# Nanobody variants against a cupin domain-containing protein

The target was a cupin domain-containing protein from an unclassified *Mesorhizobium*: MHVAAANGAAGLCIFEQWVGPGSGAPTHAHMVEEVLTVIAGEAEMWVDDRRAVLAAGQSLIIPAHRKHGFRNVASGTLHIHAVLASPIFEASFDGAAEPVRRWTA

The starting nanobody, numbered sequentially along its chain, was: QLQLQESGPGLVKPSETLSLTCTVSGGSISSGNYAWGWIRQPPGKGLEWIGHIDLAAFTEYNPSLENRVTISVDTSKNQFSLKLSSVTAADTAVYYCARFKYDSSGKAGLDVRGQGTLVTVSS

This is the structural model for those sequences.
Amino acid sequence: MHVAAANGAAGLCIFEQWVGPGSGAPTHAHMVEEVLTVIAGEAEMWVDDRRAVLAAGQSLIIPAHRKHGFRNVASGTLHIHAVLASPIFEASFDGAAEPVRRWTA
Amino acid sequence: QLQLQESGPGLVKPSETLSLTCTVSGGSISSGNYAWGWIRQPPGKGLEWIGHIDLAAFTEYNPSLENRVTISVDTSKNQFSLKLSSVTAADTAVYYCARFKYDSSGKAGLDVRGQGTLVTVSS
Repeated sequence: MHVAAANGAAGLCIFEQWVGPGSGAPTHAHMVEEVLTVIAGEAEMWVDDRRAVLAAGQSLIIPAHRKHGFRNVASGTLHIHAVLASPIFEASFDGAAEPVRRWTA
Repeated sequence: QLQLQESGPGLVKPSETLSLTCTVSGGSISSGNYAWGWIRQPPGKGLEWIGHIDLAAFTEYNPSLENRVTISVDTSKNQFSLKLSSVTAADTAVYYCARFKYDSSGKAGLDVRGQGTLVTVSS
């Protein structure tokens, strides 16, 4: 985590992830817009029923409330940069009773 | 009732990659506010945390191991895995897969542990 409510942010959450082969985030949603950028490696990303493979330097805008996820489809480490239009990370995963929250004040 | 079962080779040659899988039963890896990861106990020593990954793919690794460790999740198989590269005799230990639970401060503590599997690094 680089920027969140936990360290004084009022409106943005910014973080990076390093994801092993075959791992990723299963389908979930945020209440706010998200931008995912691939820094290194390759990710299969989906929004609703649409899927694409993104490579280094490519970004995806995920509108608020849209179901999405990603998976590392390459053999190396996937490096992702993320921005959320909220001071905390909050995600509602399919099948989960409660949202996942991180980096609250 | 949640159960964690380690699987993988018990013998690994020096310089090779140690690879273990944990199969989760009695619960879903996709449910709740948990992390999934690994701890180990070298012979005659205390428990050493290796690392963990959560449902959003956030990873945390022991700094002493972070350049050699990868933890991955396969939610479709309800499994998670450990790869530890470039092993030496110092990596001989009982390896446990584990579930960690986050507290209100965001720290993850050991919640459920598997039975453990001995991995010996030897030529």

All structures and effects on binding were computational predictions, and none was tested experimentally.

## CDR2 and CDR3 around target W103

The first step combined A57N+F58Q in CDR2. A57 had rested on target V19 and G24, and F58 on target F15, Q17, F89, R102 and W103. The pair was disfavored by the calculation, so the start remained the working design. No reliable pose emerged, perhaps because two polar amides suited this largely hydrophobic surface poorly.

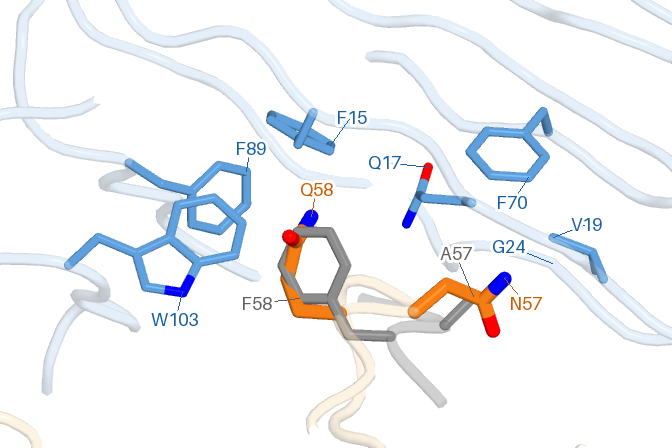
A57N+F58Q near target F15, V19, F89 and W103, with old side chains gray, new ones orange and target residues blue. Only one of the repeated predictions is pictured each time, with dashes for its possible hydrogen bonds; the text counts only contacts that most of the models share.

Next, G106D replaced a CDR3 glycine that had no consistent target contact. The calculation strongly favored it, and it entered the working design. D106 lay against target R102 and hydrogen-bonded to the backbone of target W103. This added anchor apparently outweighed two lost contacts, binder A57 with target V19 and binder F58 with target R102.

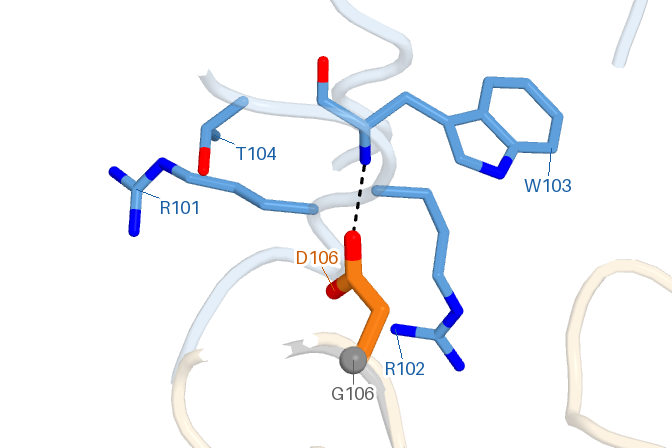
G106D beside target R101, R102, W103 and T104.

D106Q then exchanged that aspartate, with its contacts to target R102 and W103, for a neutral amide. The calculation was essentially indifferent, and aspartate stayed. Q106 still met target R102 but hydrogen-bonded to target T104, while binder F58 regained target R102. A negative charge therefore seemed dispensable here.

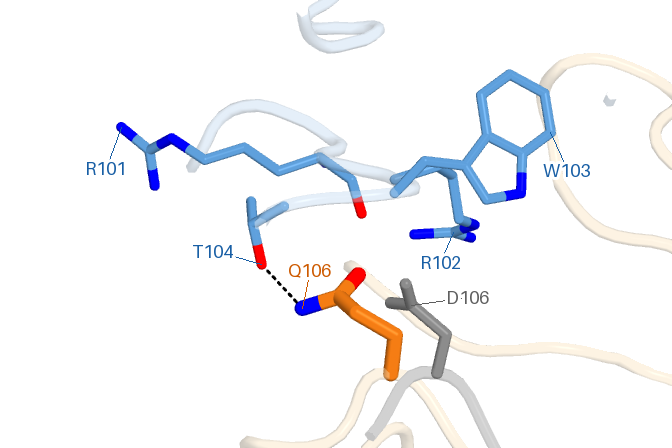
D106Q alongside target R102, W103 and T104.

## CDR1 and the target segment from G95 to T104

N33L+Y102L altered two partners of target R102: N33 had hydrogen-bonded to it, and Y102 had leaned against it. This combination was disfavored and set aside. L33 settled on target E98, while L102 only grazed the arginine. Loosening the hold on target R102 was a plausible cause, though neither replacement was tested alone.

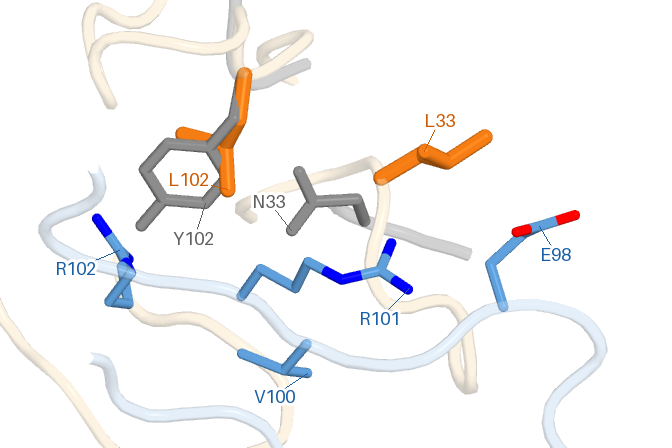
N33L+Y102L with target E98, V100, R101 and R102.

The following step was S30V+N33L, at a serine that only brushed target A96 and the asparagine bonded to target R102. Favored by the calculation, both replacements were carried forward. V30 packed against target G95 and A96, and L33 against target E98, probably burying more of this loop. The result also suggested that Y102L had been the liability in the preceding step.

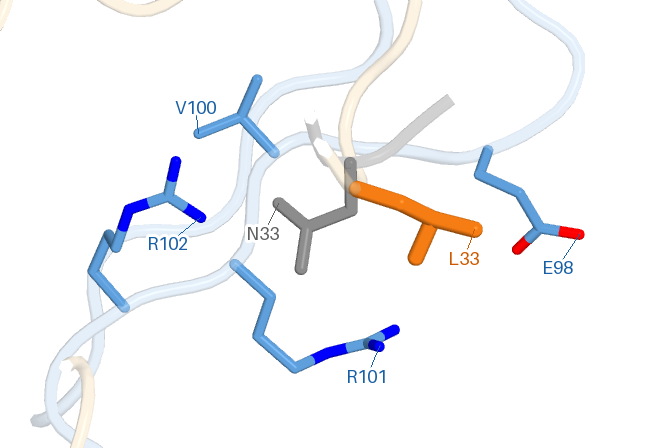
The N33L replacement near target E98, V100 and R102.

G32L added a side chain to a glycine whose backbone hydrogen-bonded to that of target E98. It was strongly disfavored, and the nanobody could not be placed with confidence. Such a close approach of two backbones may have required the small size or conformational freedom of glycine.

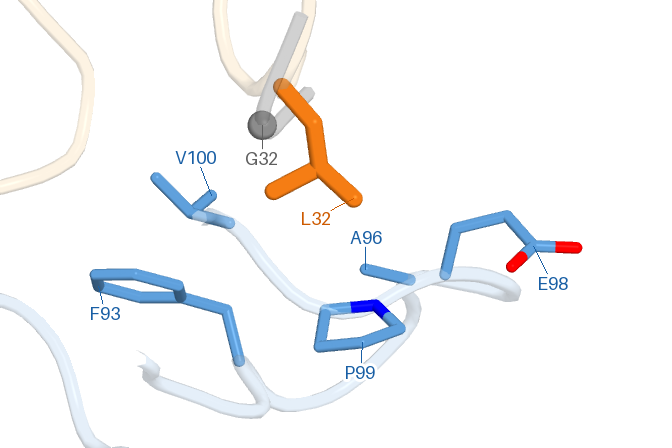
G32L among target F93, A96, E98, P99 and V100.

Y34G removed a CDR1 ring that made no persistent contact with the target. The calculation disfavored this by a wide margin. Binder E60 and D106 gained salt bridges to target R102, but D106 lost its packing there, as did binder V30 on target A96. These shifts did not readily explain the result; the tyrosine may have supported the nanobody's own loops.

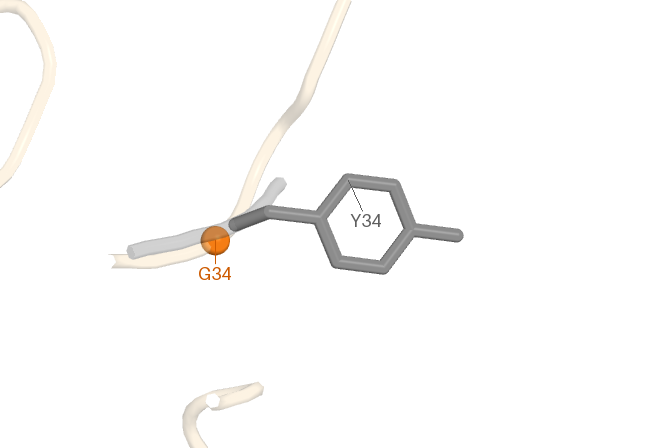
Y34G, with no target residue near enough to be drawn.

In S31T+D106E, the serine had scarcely reached target A96, whereas the aspartate packed against target R102 and W103 and bonded to the latter's backbone. The pair was heavily disfavored. T31 remained marginal, and E106 touched target R102 and bonded to the backbones of target W103 and T104. Lost packing on the tryptophan may have mattered, but the contacts gave no clear explanation.

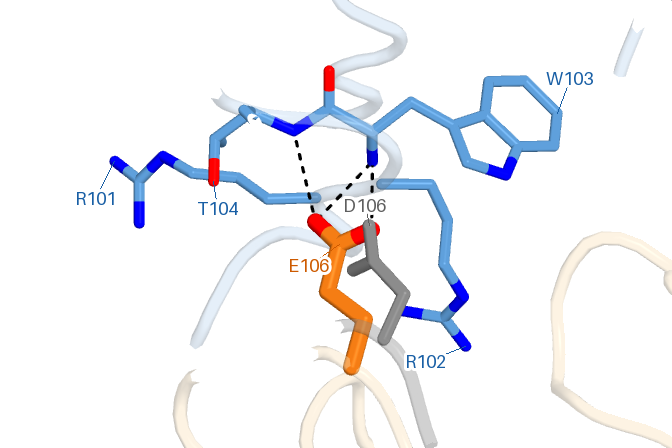
The D106E replacement beside target R102, W103 and T104.

## Positions around target R102

D54M replaced the CDR2 aspartate that formed a salt bridge with target R102. The calculation strongly disfavored methionine and yielded no dependable complex. An uncharged side chain cannot balance the arginine's positive charge, which was the likely reason.

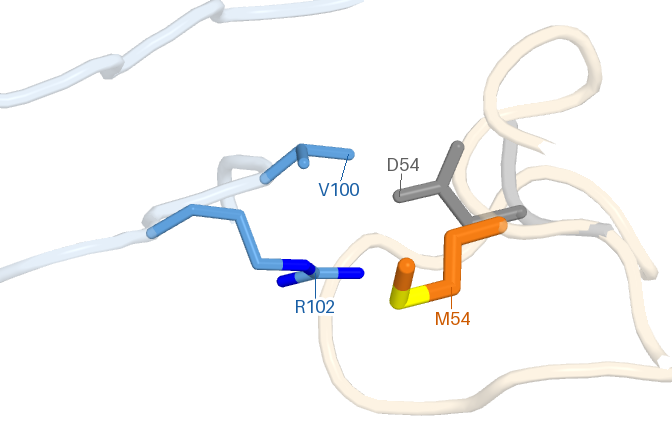
D54M laid onto the earlier design's pose, with target V100 and R102.

D106W put an indole where aspartate contacted target R102 and W103. This replacement was also disfavored by a large margin, leaving the pose uncertain. Since aspartate and glutamine had both been accommodated, tryptophan was probably too bulky, or lacked the hydrogen-bond acceptor they shared.

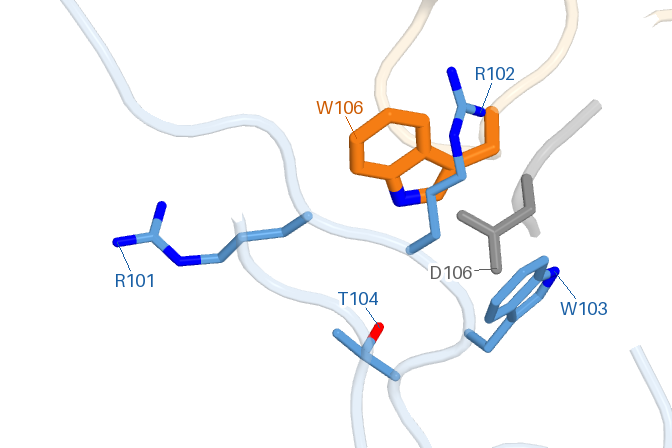
D106W with target R101, R102, W103 and T104.

G32A+D54K changed both the glycine paired with the backbone of target E98 and the aspartate bridged to target R102. Together they were strongly disfavored, and no convincing arrangement was found. Lysine would be expected to repel the arginine, so this step could not show whether alanine alone was tolerable.

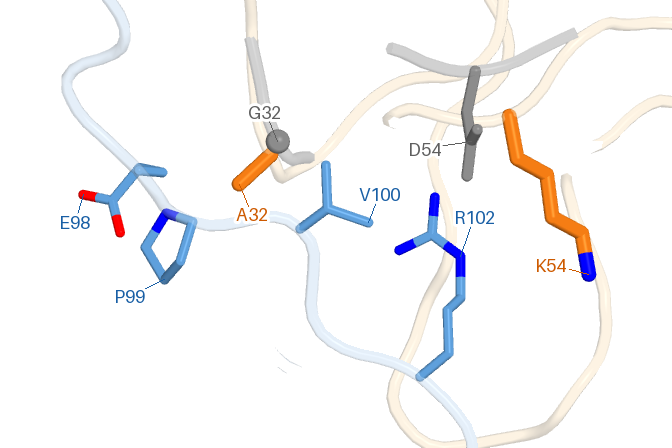
G32A+D54K superposed on the earlier design's pose, near target E98, P99, V100 and R102.

## The aromatic patch and its flanking contacts

F58W enlarged the ring that sat against target F15, Q17, F89 and W103. The calculation sharply disfavored it. No trustworthy pose resulted, which suggested that the space among these residues could not take a fused ring system.

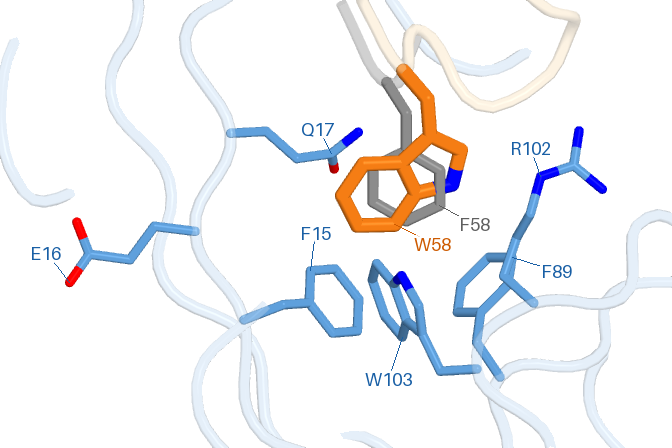
F58W among target F15, Q17, F89, R102 and W103.

S31V+Y102E replaced the serine at the edge of target A96 and the tyrosine lying on target R102. The variant was strongly disfavored and had no well-defined pose. An acid near the arginine might have been a poor substitute for a broad aromatic face, although the valine could also have been responsible.

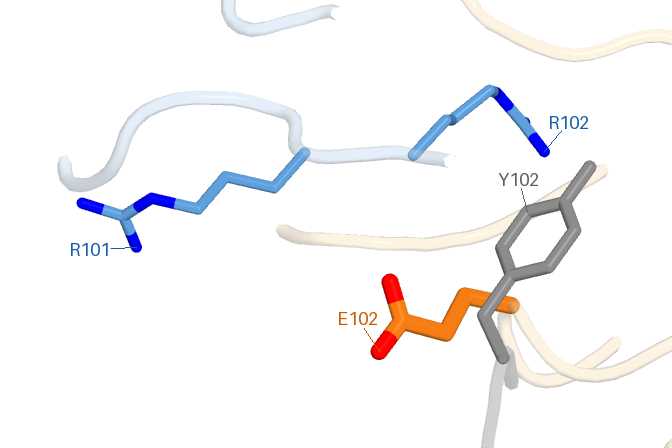
The Y102E replacement next to target R101 and R102.

G32I returned to the glycine bonded to the backbone of target E98. Isoleucine was heavily disfavored by the calculation, with no reliable placement of the nanobody. Its agreement with leucine strengthened the inference that this position had little room for a side chain.

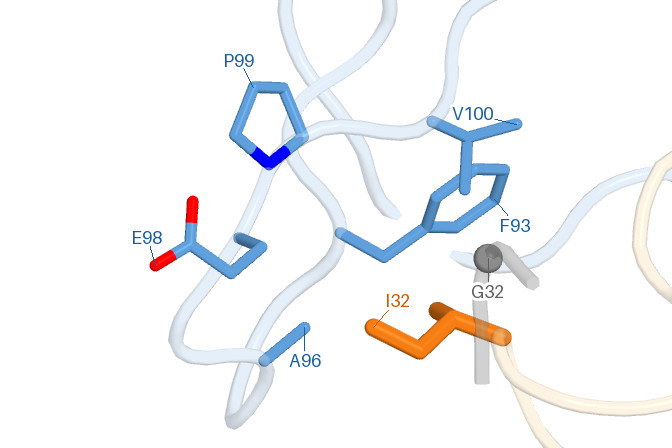
G32I near target F93, A96, E98, P99 and V100.

Y34Q+Y102A exchanged two tyrosines, the first without a stable target contact and the second resting on target R102. The calculation strongly disfavored the pair and left the binding mode unresolved. Loss of internal loop support, of packing on the arginine, or of both could have accounted for this.

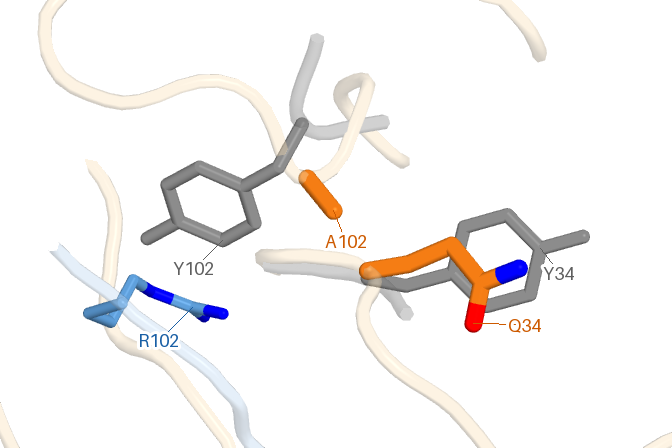
Y34Q+Y102A laid onto the earlier design's pose, with target R102.

F58Y added a hydroxyl to the ring contacting target F15, Q17, F89 and W103. It was disfavored by a wide margin, and no credible pose was obtained. The hydroxyl may have crowded the site or been buried without a hydrogen-bond partner.

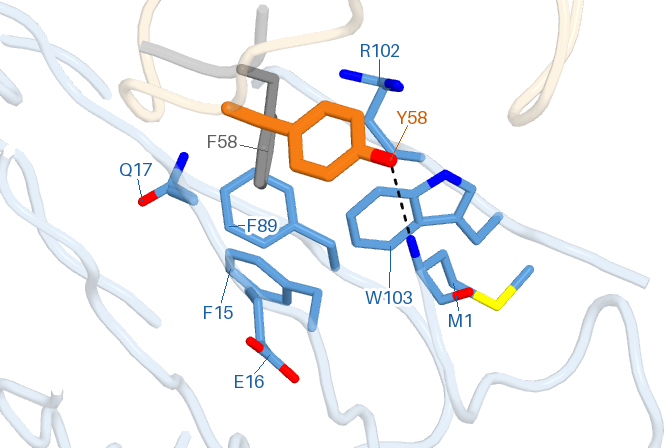
F58Y with target F15, E16, Q17, F89 and W103.

F58I offered the same four target residues a smaller, branched aliphatic side chain. This replacement was favored by the calculation and joined the working design. I58 packed against target F15, F89, R102 and W103, but no longer Q17. Target R102 also gained salt bridges from binder E60 and D106 and a hydrogen bond from binder Y102. A compact hydrophobic residue plausibly let the neighboring loops close around the arginine.

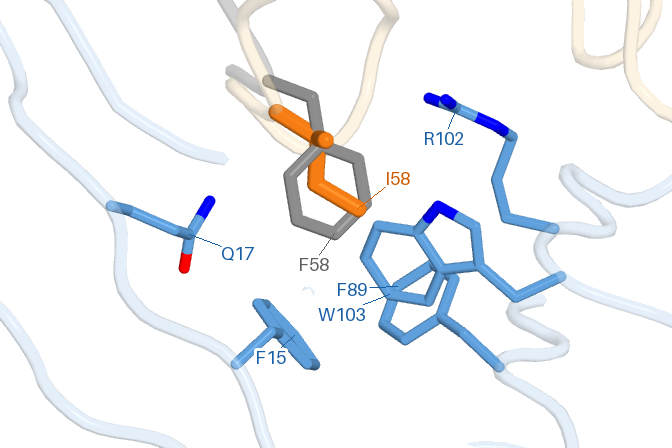
F58I among target F15, Q17, F89, R102 and W103.

Y102N shortened the residue that now both lay against target R102 and hydrogen-bonded to it. The calculation strongly disfavored asparagine and produced no secure pose. A small amide probably offered neither the reach nor the flat surface of tyrosine.

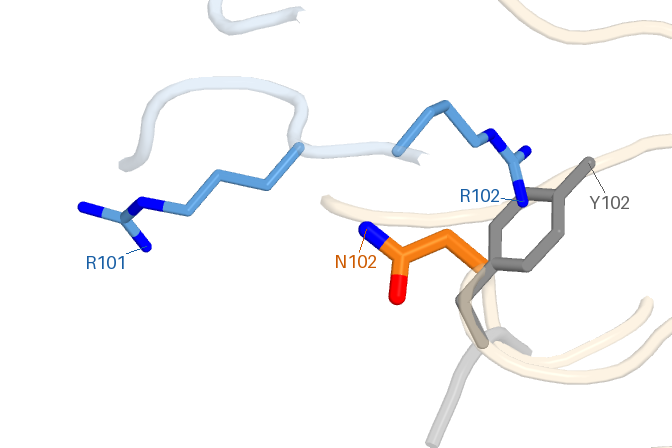
Y102N beside target R101 and R102.

## The interface as a whole

The best design carried S30V+N33L+F58I+G106D: QLQLQESGPGLVKPSETLSLTCTVSGGSIVSGLYAWGWIRQPPGKGLEWIGHIDLAAITEYNPSLENRVTISVDTSKNQFSLKLSSVTAADTAVYYCARFKYDSSDKAGLDVRGQGTLVTVSS

It was strongly favored over the start by the calculation, and its interface was predicted with moderate confidence.

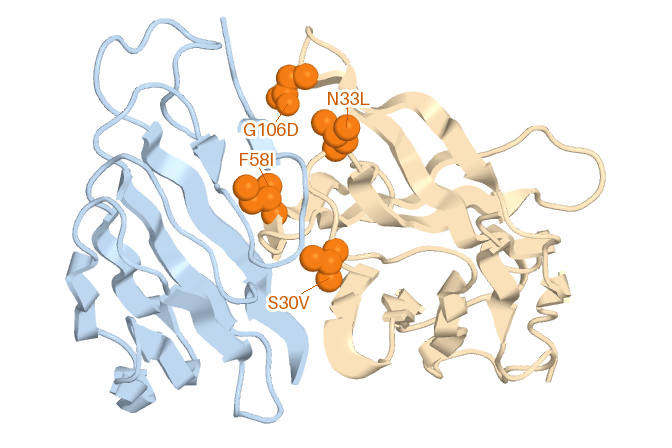
The final complex, with the target pale blue, the binder pale orange and the side chains that differ from the start as orange spheres.

The predictions favored a binder that surrounded target R102, with salt bridges from D54, E60 and D106 and the ring of Y102 alongside. Binder position 54 appeared to need its acid and position 102 its tyrosine, whereas position 106 accepted either aspartate or glutamine as a hydrogen-bonding side chain. Against target F15, F89 and W103, the preferred residue at binder position 58 was the compact, nonpolar isoleucine. Binder L55, A56, A57 and V73 supplied further packing or backbone hydrogen bonds, but none was varied alone.

Along target G95 to E98, the predictions favored binder V30 and L33 as a hydrophobic pair, with G32 kept for its backbone contact and Y34 apparently for loop support. They argued against bulky side chains at binder positions 32 and 106, larger or more polar residues at 58, loss of the negative charge at 54, and removal of either Y34 or Y102.